# Side-chain substitutions in a minibinder against an MT-A70 family protein

## The target and its site

The target was an MT-A70 family protein, or possibly one domain of it, and the binder was an 88-residue minibinder.

Target sequence: MTSPAWAFDHLRQYKYGVIIADPPWKYEMRSEKGYGKSPEAHYETMSDEEIASLPVHLLASDDCILVMWAVWPKLPAAIEIVRRWGFTYKTGGSWTKTTRTGKRAFGTGYILRSSCEPFLLATIGSPQVADRAVRNLIESPRRAHSQKPPEMRRMVERLRPNAFGAELFAIEPWPGHDTWNPKPHRPAVAEAGSAA

Starting binder sequence: MIDEVIDIIHRMTYYLRKVKRFEAEGLKNGGFSDDLIELLEKYKEVLNLLIELHAAMFAKDEEEIEKLIKKIEKVFAKIDELIEKLEN

Co-folded model of the target and the binder:
Amino acid sequence: MTSPAWAFDHLRQYKYGVIIADPPWKYEMRSEKGYGKSPEAHYETMSDEEIASLPVHLLASDDCILVMWAVWPKLPAAIEIVRRWGFTYKTGGSWTKTTRTGKRAFGTGYILRSSCEPFLLATIGSPQVADRAVRNLIESPRRAHSQKPPEMRRMVERLRPNAFGAELFAIEPWPGHDTWNPKPHRPAVAEAGSAA
Amino acid sequence: MIDEVIDIIHRMTYYLRKVKRFEAEGLKNGGFSDDLIELLEKYKEVLNLLIELHAAMFAKDEEEIEKLIKKIEKVFAKIDELIEKLEN
């Protein structure tokens, strides 16, 4: 019998005092006929059960903060996934999306027009924080195709500057920390190709 | 079955704290007792079983999940015994 396959490749067990996760949620758009902007049109997604089955607790040190991006329609599933990952849900916040000129974004929606995205904050143990002035609000411009704002990395670095960090489902390196994505991410074509 | 897995996860977090504390005491006191060495070995055994458990959960293999839970709980009983010895 061979050794069991570790789900997170090069990530180390019990190392991380902060974890950021941006799961590739699968959900249906309410007004799909009129909008055509489902997440599946831009990237591969995972089912709730596939996400929930990841052994995220094995990444966490004995005191760990998890910040997990969610989408409003999947919030109940996101809270359950936090529990399945072994974390205790504590609070949350939002990314208020802005346009290039700084006005609030005016997105799609059946009842309410999208202007923000939620994130959940959860813990294992009793992680201490270095900065008690960090707010649960990020205001920053929209980015292409579901990319999340880099301000989240700065937020967790303010909270726990001496902890090792991991970002799950990352598309860009996080300097000084580890990243993981189970699916091939978009290649860094602009950097490699622009040298010509 | 989901509740059993979550309970196992929470117990592993509890064990990690105990293991770290006992390791620190052993380093401070110049060595690891035989009980601590065995605790570390059993903790590593359960870690490998958890990796298998999550793989079985991803595969939706209910029979393998049940077997692994039983194996894990058996090792947990030994870990609890060792922790009790080390706390005295």

The site combined the target's N-terminal loop residues (P4 to W6, Q13 and Y14) with a largely helical stretch from E49 to L58. Charged patches flanked this surface: the acidic loop residues D62 and D63, and the basic helical residues R83 and R84. The binder faced the site with its helices 1 and 2.

All structures and binding outcomes described here were predicted by computation, and none was measured. Each variant was made from, and compared with, the best design up to that point, called the parent.

## Helix 2 and the target's N-terminal loops

The first variant combined L47Q and F58M. Binder L47 had rested against target Q13, Y14 and L58, and binder F58 against target E50 and S53. Predicted binding was weaker. Q47 retained only target Y14 and M58 only target S53, while binder Y43 lost hold of target Y14 and binder H54 lost its hydrogen bond to target H57. Thinner packing along helix 2 was a likely cause, although the substitutions were not separated.

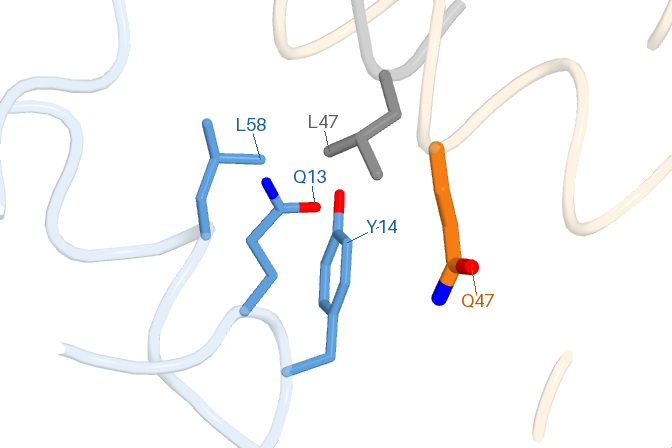
L47Q beside target Q13, Y14 and L58, with the old side chain in gray, the new one in orange and target residues in blue. Each close-up shows one of several predicted models, with close polar atoms joined by dashes; a bond that most other predictions lack is treated as absent in the text.

Y43F removed the hydroxyl from a binder tyrosine that both leaned on target Y14 and hydrogen-bonded to it. This variant was predicted to bind more tightly and became the parent. F43 kept the ring contact without the hydrogen bond, suggesting that the bond had not repaid the cost of taking the hydroxyl out of water.

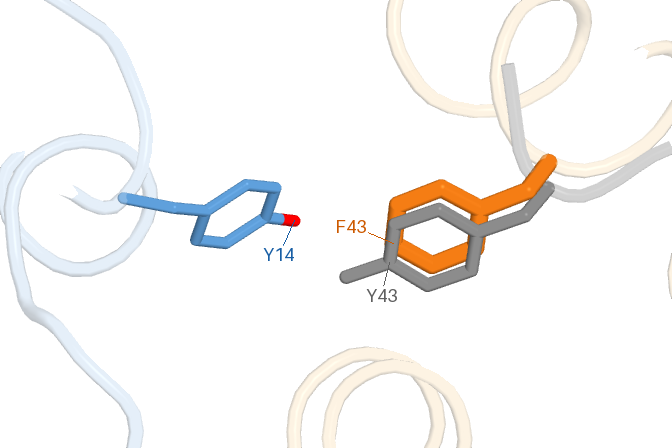
Y43F beside target Y14.

E52Q neutralized a binder glutamate that lay against target P4. Predicted binding was essentially unchanged, and the parent was kept. Q52 made no persistent contact with the target, so the glutamate's contact with the proline had probably contributed little.

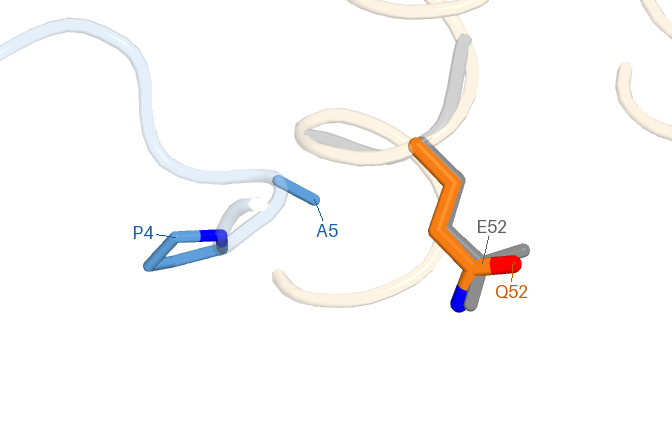
E52Q with target P4 and A5.

## The surface around target H57 and R84

I6V and L50A shortened two hydrophobic binder residues: I6 had lain against target R83 and R84, and L50 against target L58. The result was expected to be a stronger binder, and both substitutions were carried forward. V6 and A50 only grazed their former partners, while binder M12 gained contact with target H57. Smaller side chains may have let the helices settle more comfortably, but neither substitution could be credited alone.

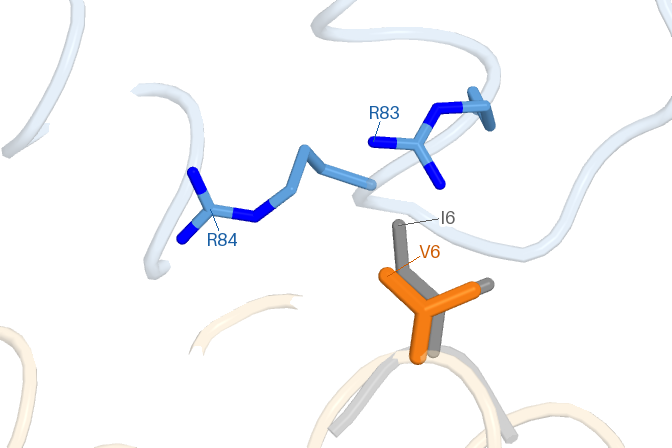
I6V with target R83 and R84.

H10L placed a leucine in helix 1 where the histidine had only brushed target G86. Predicted binding was much weaker. L10 reached target H57, but binder R17 lost its packing against target D62 and its salt bridge to target D63. The new contact may have shifted the helix at the expense of its hold on the acidic loop.

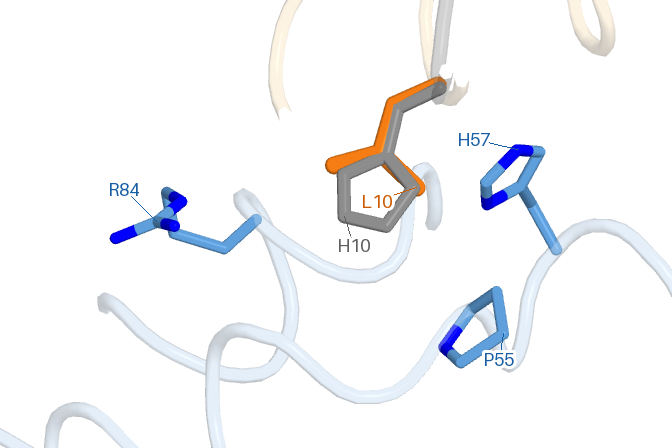
H10L with target P55, H57 and R84, the old binder laid onto the new pose.

## The acidic loop and the patch around target W6

L16E was paired with L47F. Binder L16 had contacted target Y14 and D62, and binder L47 had contacted target Q13, Y14 and L58. The pair was predicted to bind far more weakly. F47 kept the leucine's partners, whereas E16 stayed against target Y14 but brought a negative charge close to target D62. Repulsion between the carboxylates was the most plausible explanation, although L16E was not examined alone.

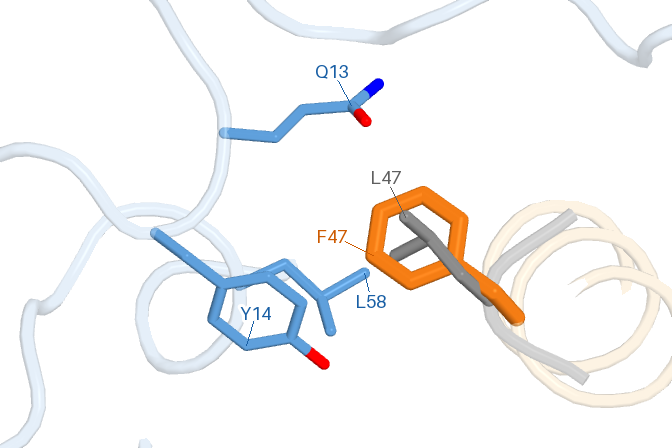
L47F among target Q13, Y14 and L58.

R17H and I51F altered both helices. Binder R17 had lain against target D62, hydrogen-bonded to its backbone and formed a salt bridge with target D63, while binder I51 had nestled against target S3, A5 and W6. This variant was expected to be a much weaker binder. It could not be placed reliably on the target, so no new contacts could be read. Histidine is shorter than arginine and mostly neutral, and phenylalanine is bulkier than isoleucine; either change might have disrupted the fit.

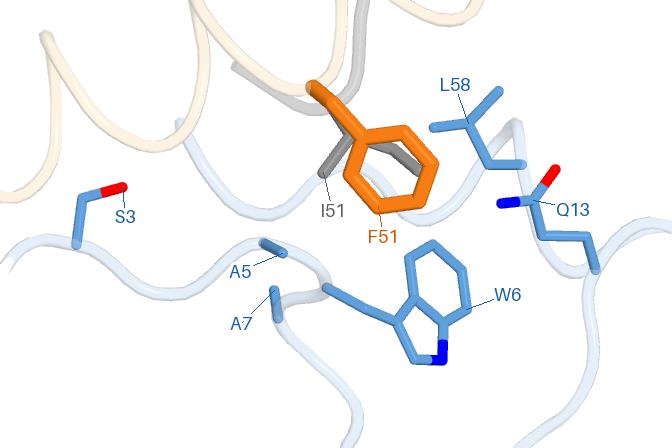
I51F with target S3, A5, W6, A7, Q13 and L58.

## The middle of the site

I9Y introduced a large aromatic side chain where the binder's isoleucine had met target H57. Predicted binding weakened. Y9 contacted target H57 and W85 and made a backbone hydrogen bond with H57, but that histidine lost its contact with binder M12 and its hydrogen bond with binder H54. The tyrosine appeared to gain its interactions by disturbing more useful ones.

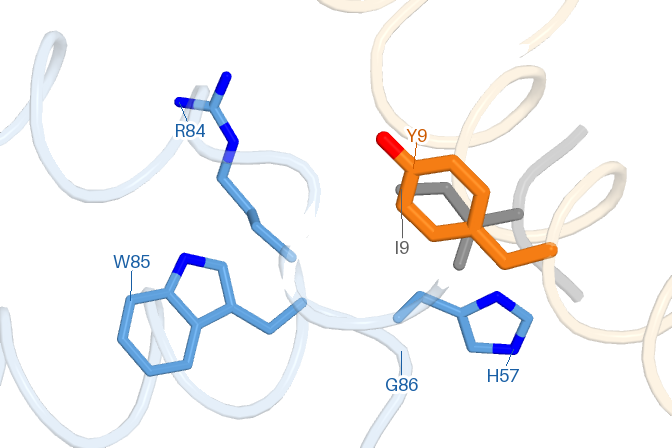
I9Y with target H57, R84, W85 and G86.

Another variant carried I51M and H54F. Binder I51 had touched target S3, A5 and W6, while binder H54 had rested on target P55 and hydrogen-bonded to target H57 and the backbone of S53. Predicted binding was far weaker, and the modelled complex had no dependable arrangement. Phenylalanine cannot make the histidine's hydrogen bonds, which offered a likely reason, though the flexible methionine may also have contributed.

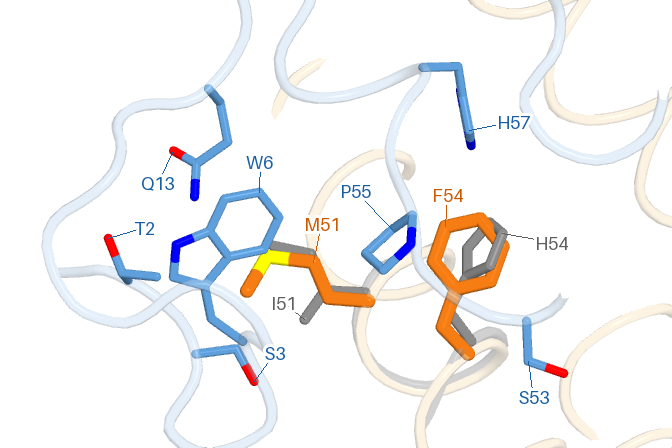
I51M and H54F near target W6, S53, P55 and H57, the variant laid onto the earlier design's pose.

A50Q and F58L changed a binder alanine that skimmed target L58 and a phenylalanine that covered target M46, E50 and S53. The variant was predicted to bind more weakly. Q50 formed a hydrogen bond to target H57, which lost its bond to binder H54 and its contact with binder M12. The new leucine kept target E50 and S53 but not M46. Competition for the target histidine, reduced packing, or both could have been responsible.

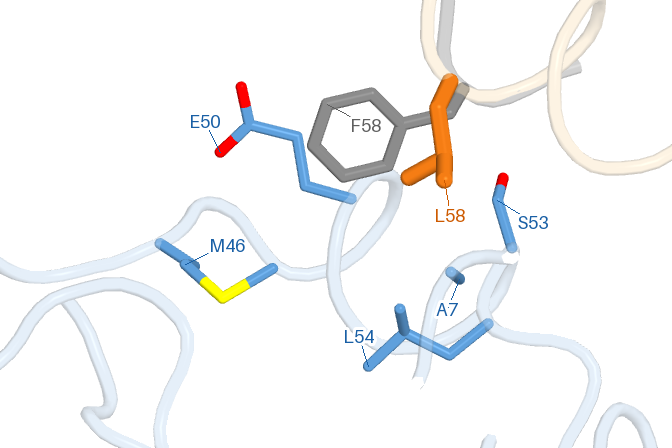
F58L with target A7, M46, E50, S53 and L54.

## The target's loops and neighboring helices

I51N put a polar amide in place of the binder isoleucine that sat against target S3, A5 and W6. This substitution alone made predicted binding much weaker. N51 still touched target W6 and hydrogen-bonded to the backbone of target P4, A5 and A7, while binder L47 lost contact with target L58. The added bonds apparently could not make up for lost hydrophobic packing and the cost of burying an amide.

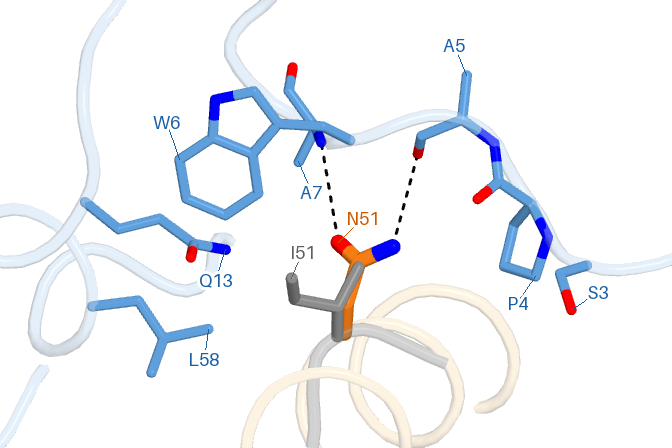
I51N with target S3 to A7, Q13 and L58.

M12L exchanged the binder methionine lying against target H57 for a branched residue. A weaker binder was predicted. L12 made only glancing contact with target Y14 and H57, and binder L16 no longer leaned on target D62. Methionine's longer, more flexible chain probably reached the histidine more easily.

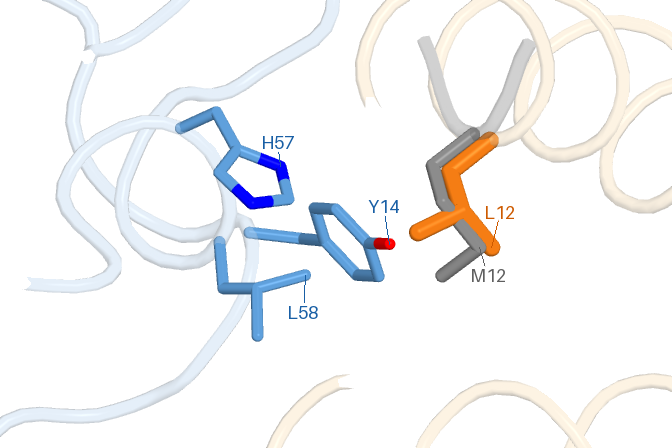
M12L with target Y14, H57 and L58.

K20H and A55L were introduced together. Binder K20 had lain along target D62 and formed a salt bridge with it, and binder A55 had scarcely reached target A5. Predicted binding stayed about the same, so neither substitution was kept. H20 remained against target D62 with a hydrogen bond in place of the salt bridge, which suggested that position 20 did not strictly need a charge. L55 settled against target A5, while binder I51 lost target S3 and A5.

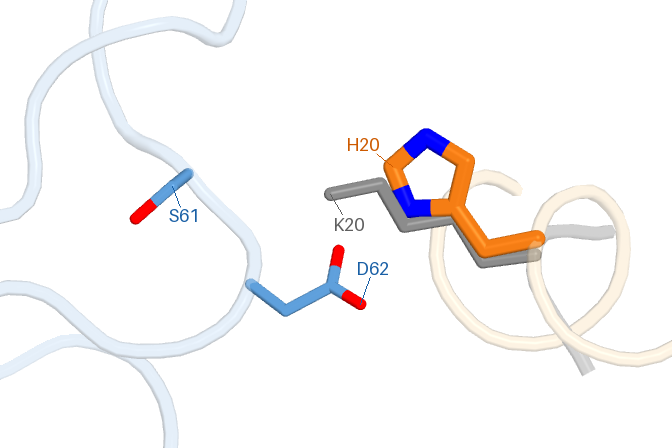
K20H beside target S61 and D62.

A55L was then made alone, enlarging the same alanine at the edge of target A5. This variant was predicted to bind more weakly than the parent. L55 again took up target A5, binder I51 again lost target S3 and A5, and binder L16 lost target D62. The leucine may have crowded I51 away from the loop. By comparison, K20H seemed to have offset this penalty in the double variant, although the contacts did not show how.

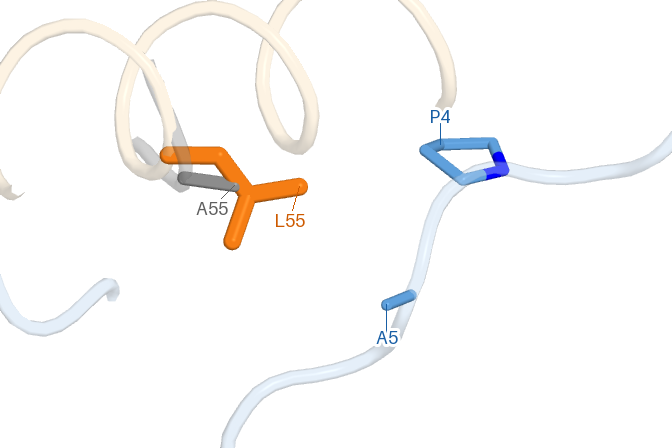
A55L beside target P4 and A5.

I2Y was combined with H54S. Binder I2 had touched target R84, and binder H54 had linked target S53 and H57 by hydrogen bonds while resting on P55. Predicted binding was much weaker. Y2 kept target R84 and added packing and a hydrogen bond with target E49. S54 retained target S53 and P55 but lost the bond to H57, which also parted from binder M12. Loss of the hold on target H57 was a plausible cause, but an effect of Y2 could not be excluded.

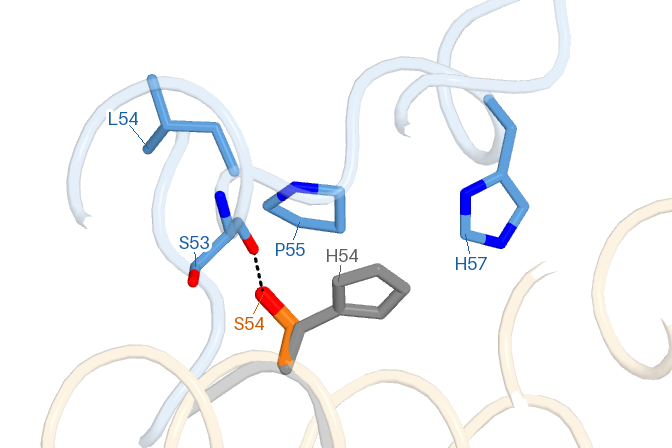
H54S with target S53, L54, P55 and H57.

## Binder position 47 and the surface around target Y14

I9F and L47F placed aromatic rings where binder I9 had met target H57 and binder L47 had met target Q13, Y14 and L58. There was no clear change in predicted binding, and the parent was retained. Both rings kept those partners, with F9 adding target G86 and F47 adding target W6. However, binder I51 lost target S3 and A5, and binder F58 lost target M46, so gains and losses may have cancelled. Tolerance of F47 here also pointed to L16E as the main liability in the earlier pairing.

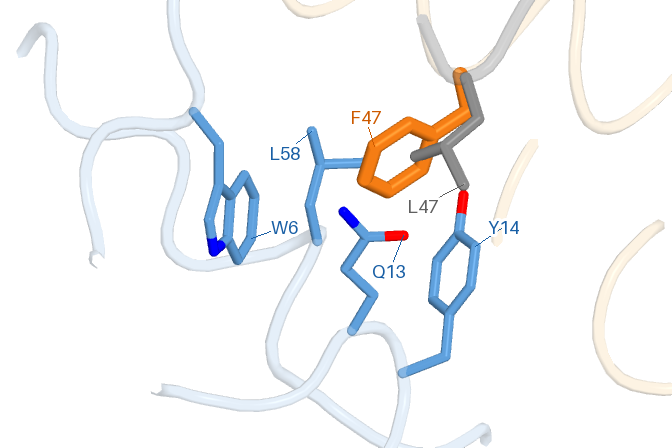
L47F among target W6, Q13, Y14 and L58.

R17K and L47T replaced the binder arginine that engaged target D62 and D63 and the leucine that covered target Q13, Y14 and L58. Predicted binding was stronger, and this variant became the parent. K17 gave up the backbone hydrogen bond but formed salt bridges with both target aspartates. T47 concentrated on target Y14, touching it and hydrogen-bonding to it. Binder L16 also gained target S61, although binder M12 lost target H57 and binder I51 lost target S3 and A5. Better charge pairing, a well-placed hydroxyl, or both may have outweighed those losses.

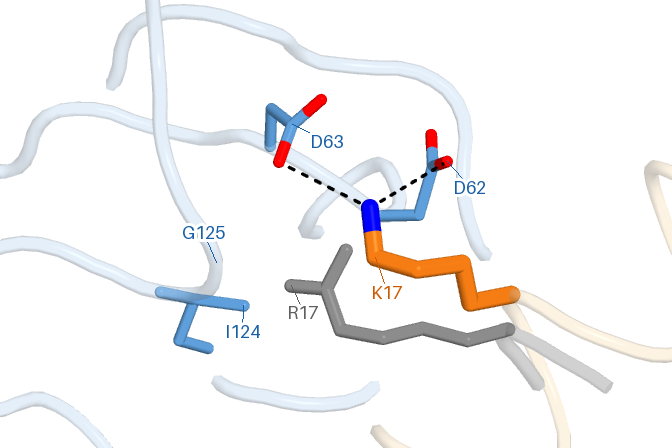
R17K with target D62, D63, I124 and G125.

T47Y and N48D changed the binder threonine bonded to target Y14 and the adjacent asparagine, which lay against target P4. The variant was expected to be a weaker binder. Y47 spread across target Q13, Y14 and L58 and hydrogen-bonded to the backbone of L58 instead of to Y14. D48 had no lasting target contact, and binder I51 and E52 also lost target P4. Release of that proline may have cost more than the tyrosine gained, though either substitution could have caused it.

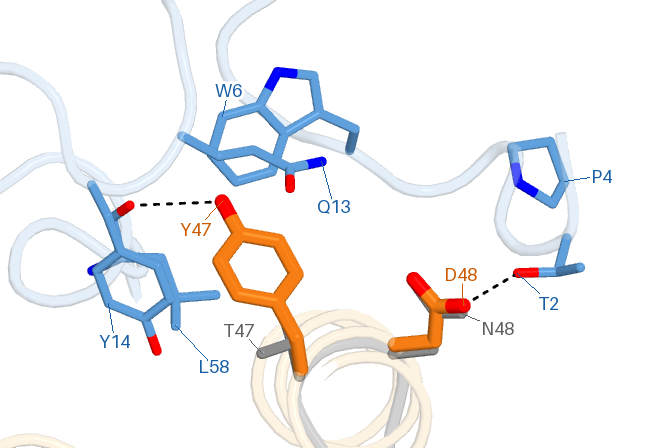
T47Y and N48D with target P4, W6, Q13, Y14 and L58.

## The interface as a whole

The best design was the R17K and L47T variant, which also carried Y43F, I6V and L50A. It was predicted to bind far more tightly than the starting design, and its interface was modelled with confidence.

Best binder sequence: MIDEVVDIIHRMTYYLKKVKRFEAEGLKNGGFSDDLIELLEKFKEVTNLAIELHAAMFAKDEEEIEKLIKKIEKVFAKIDELIEKLEN

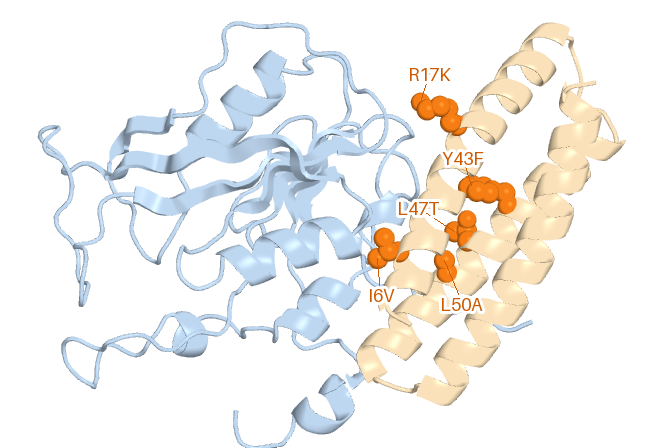
The whole final complex, with the target in pale blue, the binder in pale orange and side chains that differ from the start as orange spheres.

Along helix 1, the predictions favored charges complementary to the target's patches: binder K17 and K20 at the acidic loop, and binder D3 opposite target R83. They also favored modest hydrophobic side chains, with binder I2 and V6 at the basic patch, I9 at target H57, and L16 between target Y14 and the acidic loop. Binder H10 and M12 were each preferred to leucine.

Along helix 2, the favored binder presented F43 and T47 to target Y14, a hydrophobic I51 to target P4 and W6, a hydrogen-bonding H54 to target S53 and H57, and an aromatic F58 to target E50 and S53. Positions 50 and 55 stayed small. Several of these preferences, including those at binder positions 17, 47, 50, 54 and 58, rested only on paired substitutions.

The predictions argued against an acidic side chain beside target D62, a polar amide at binder position 51, and replacement of binder H54. Added bulk or extra hydrogen bonds generally brought no predicted benefit when they displaced existing contacts at target H57 or the target's N-terminal loop.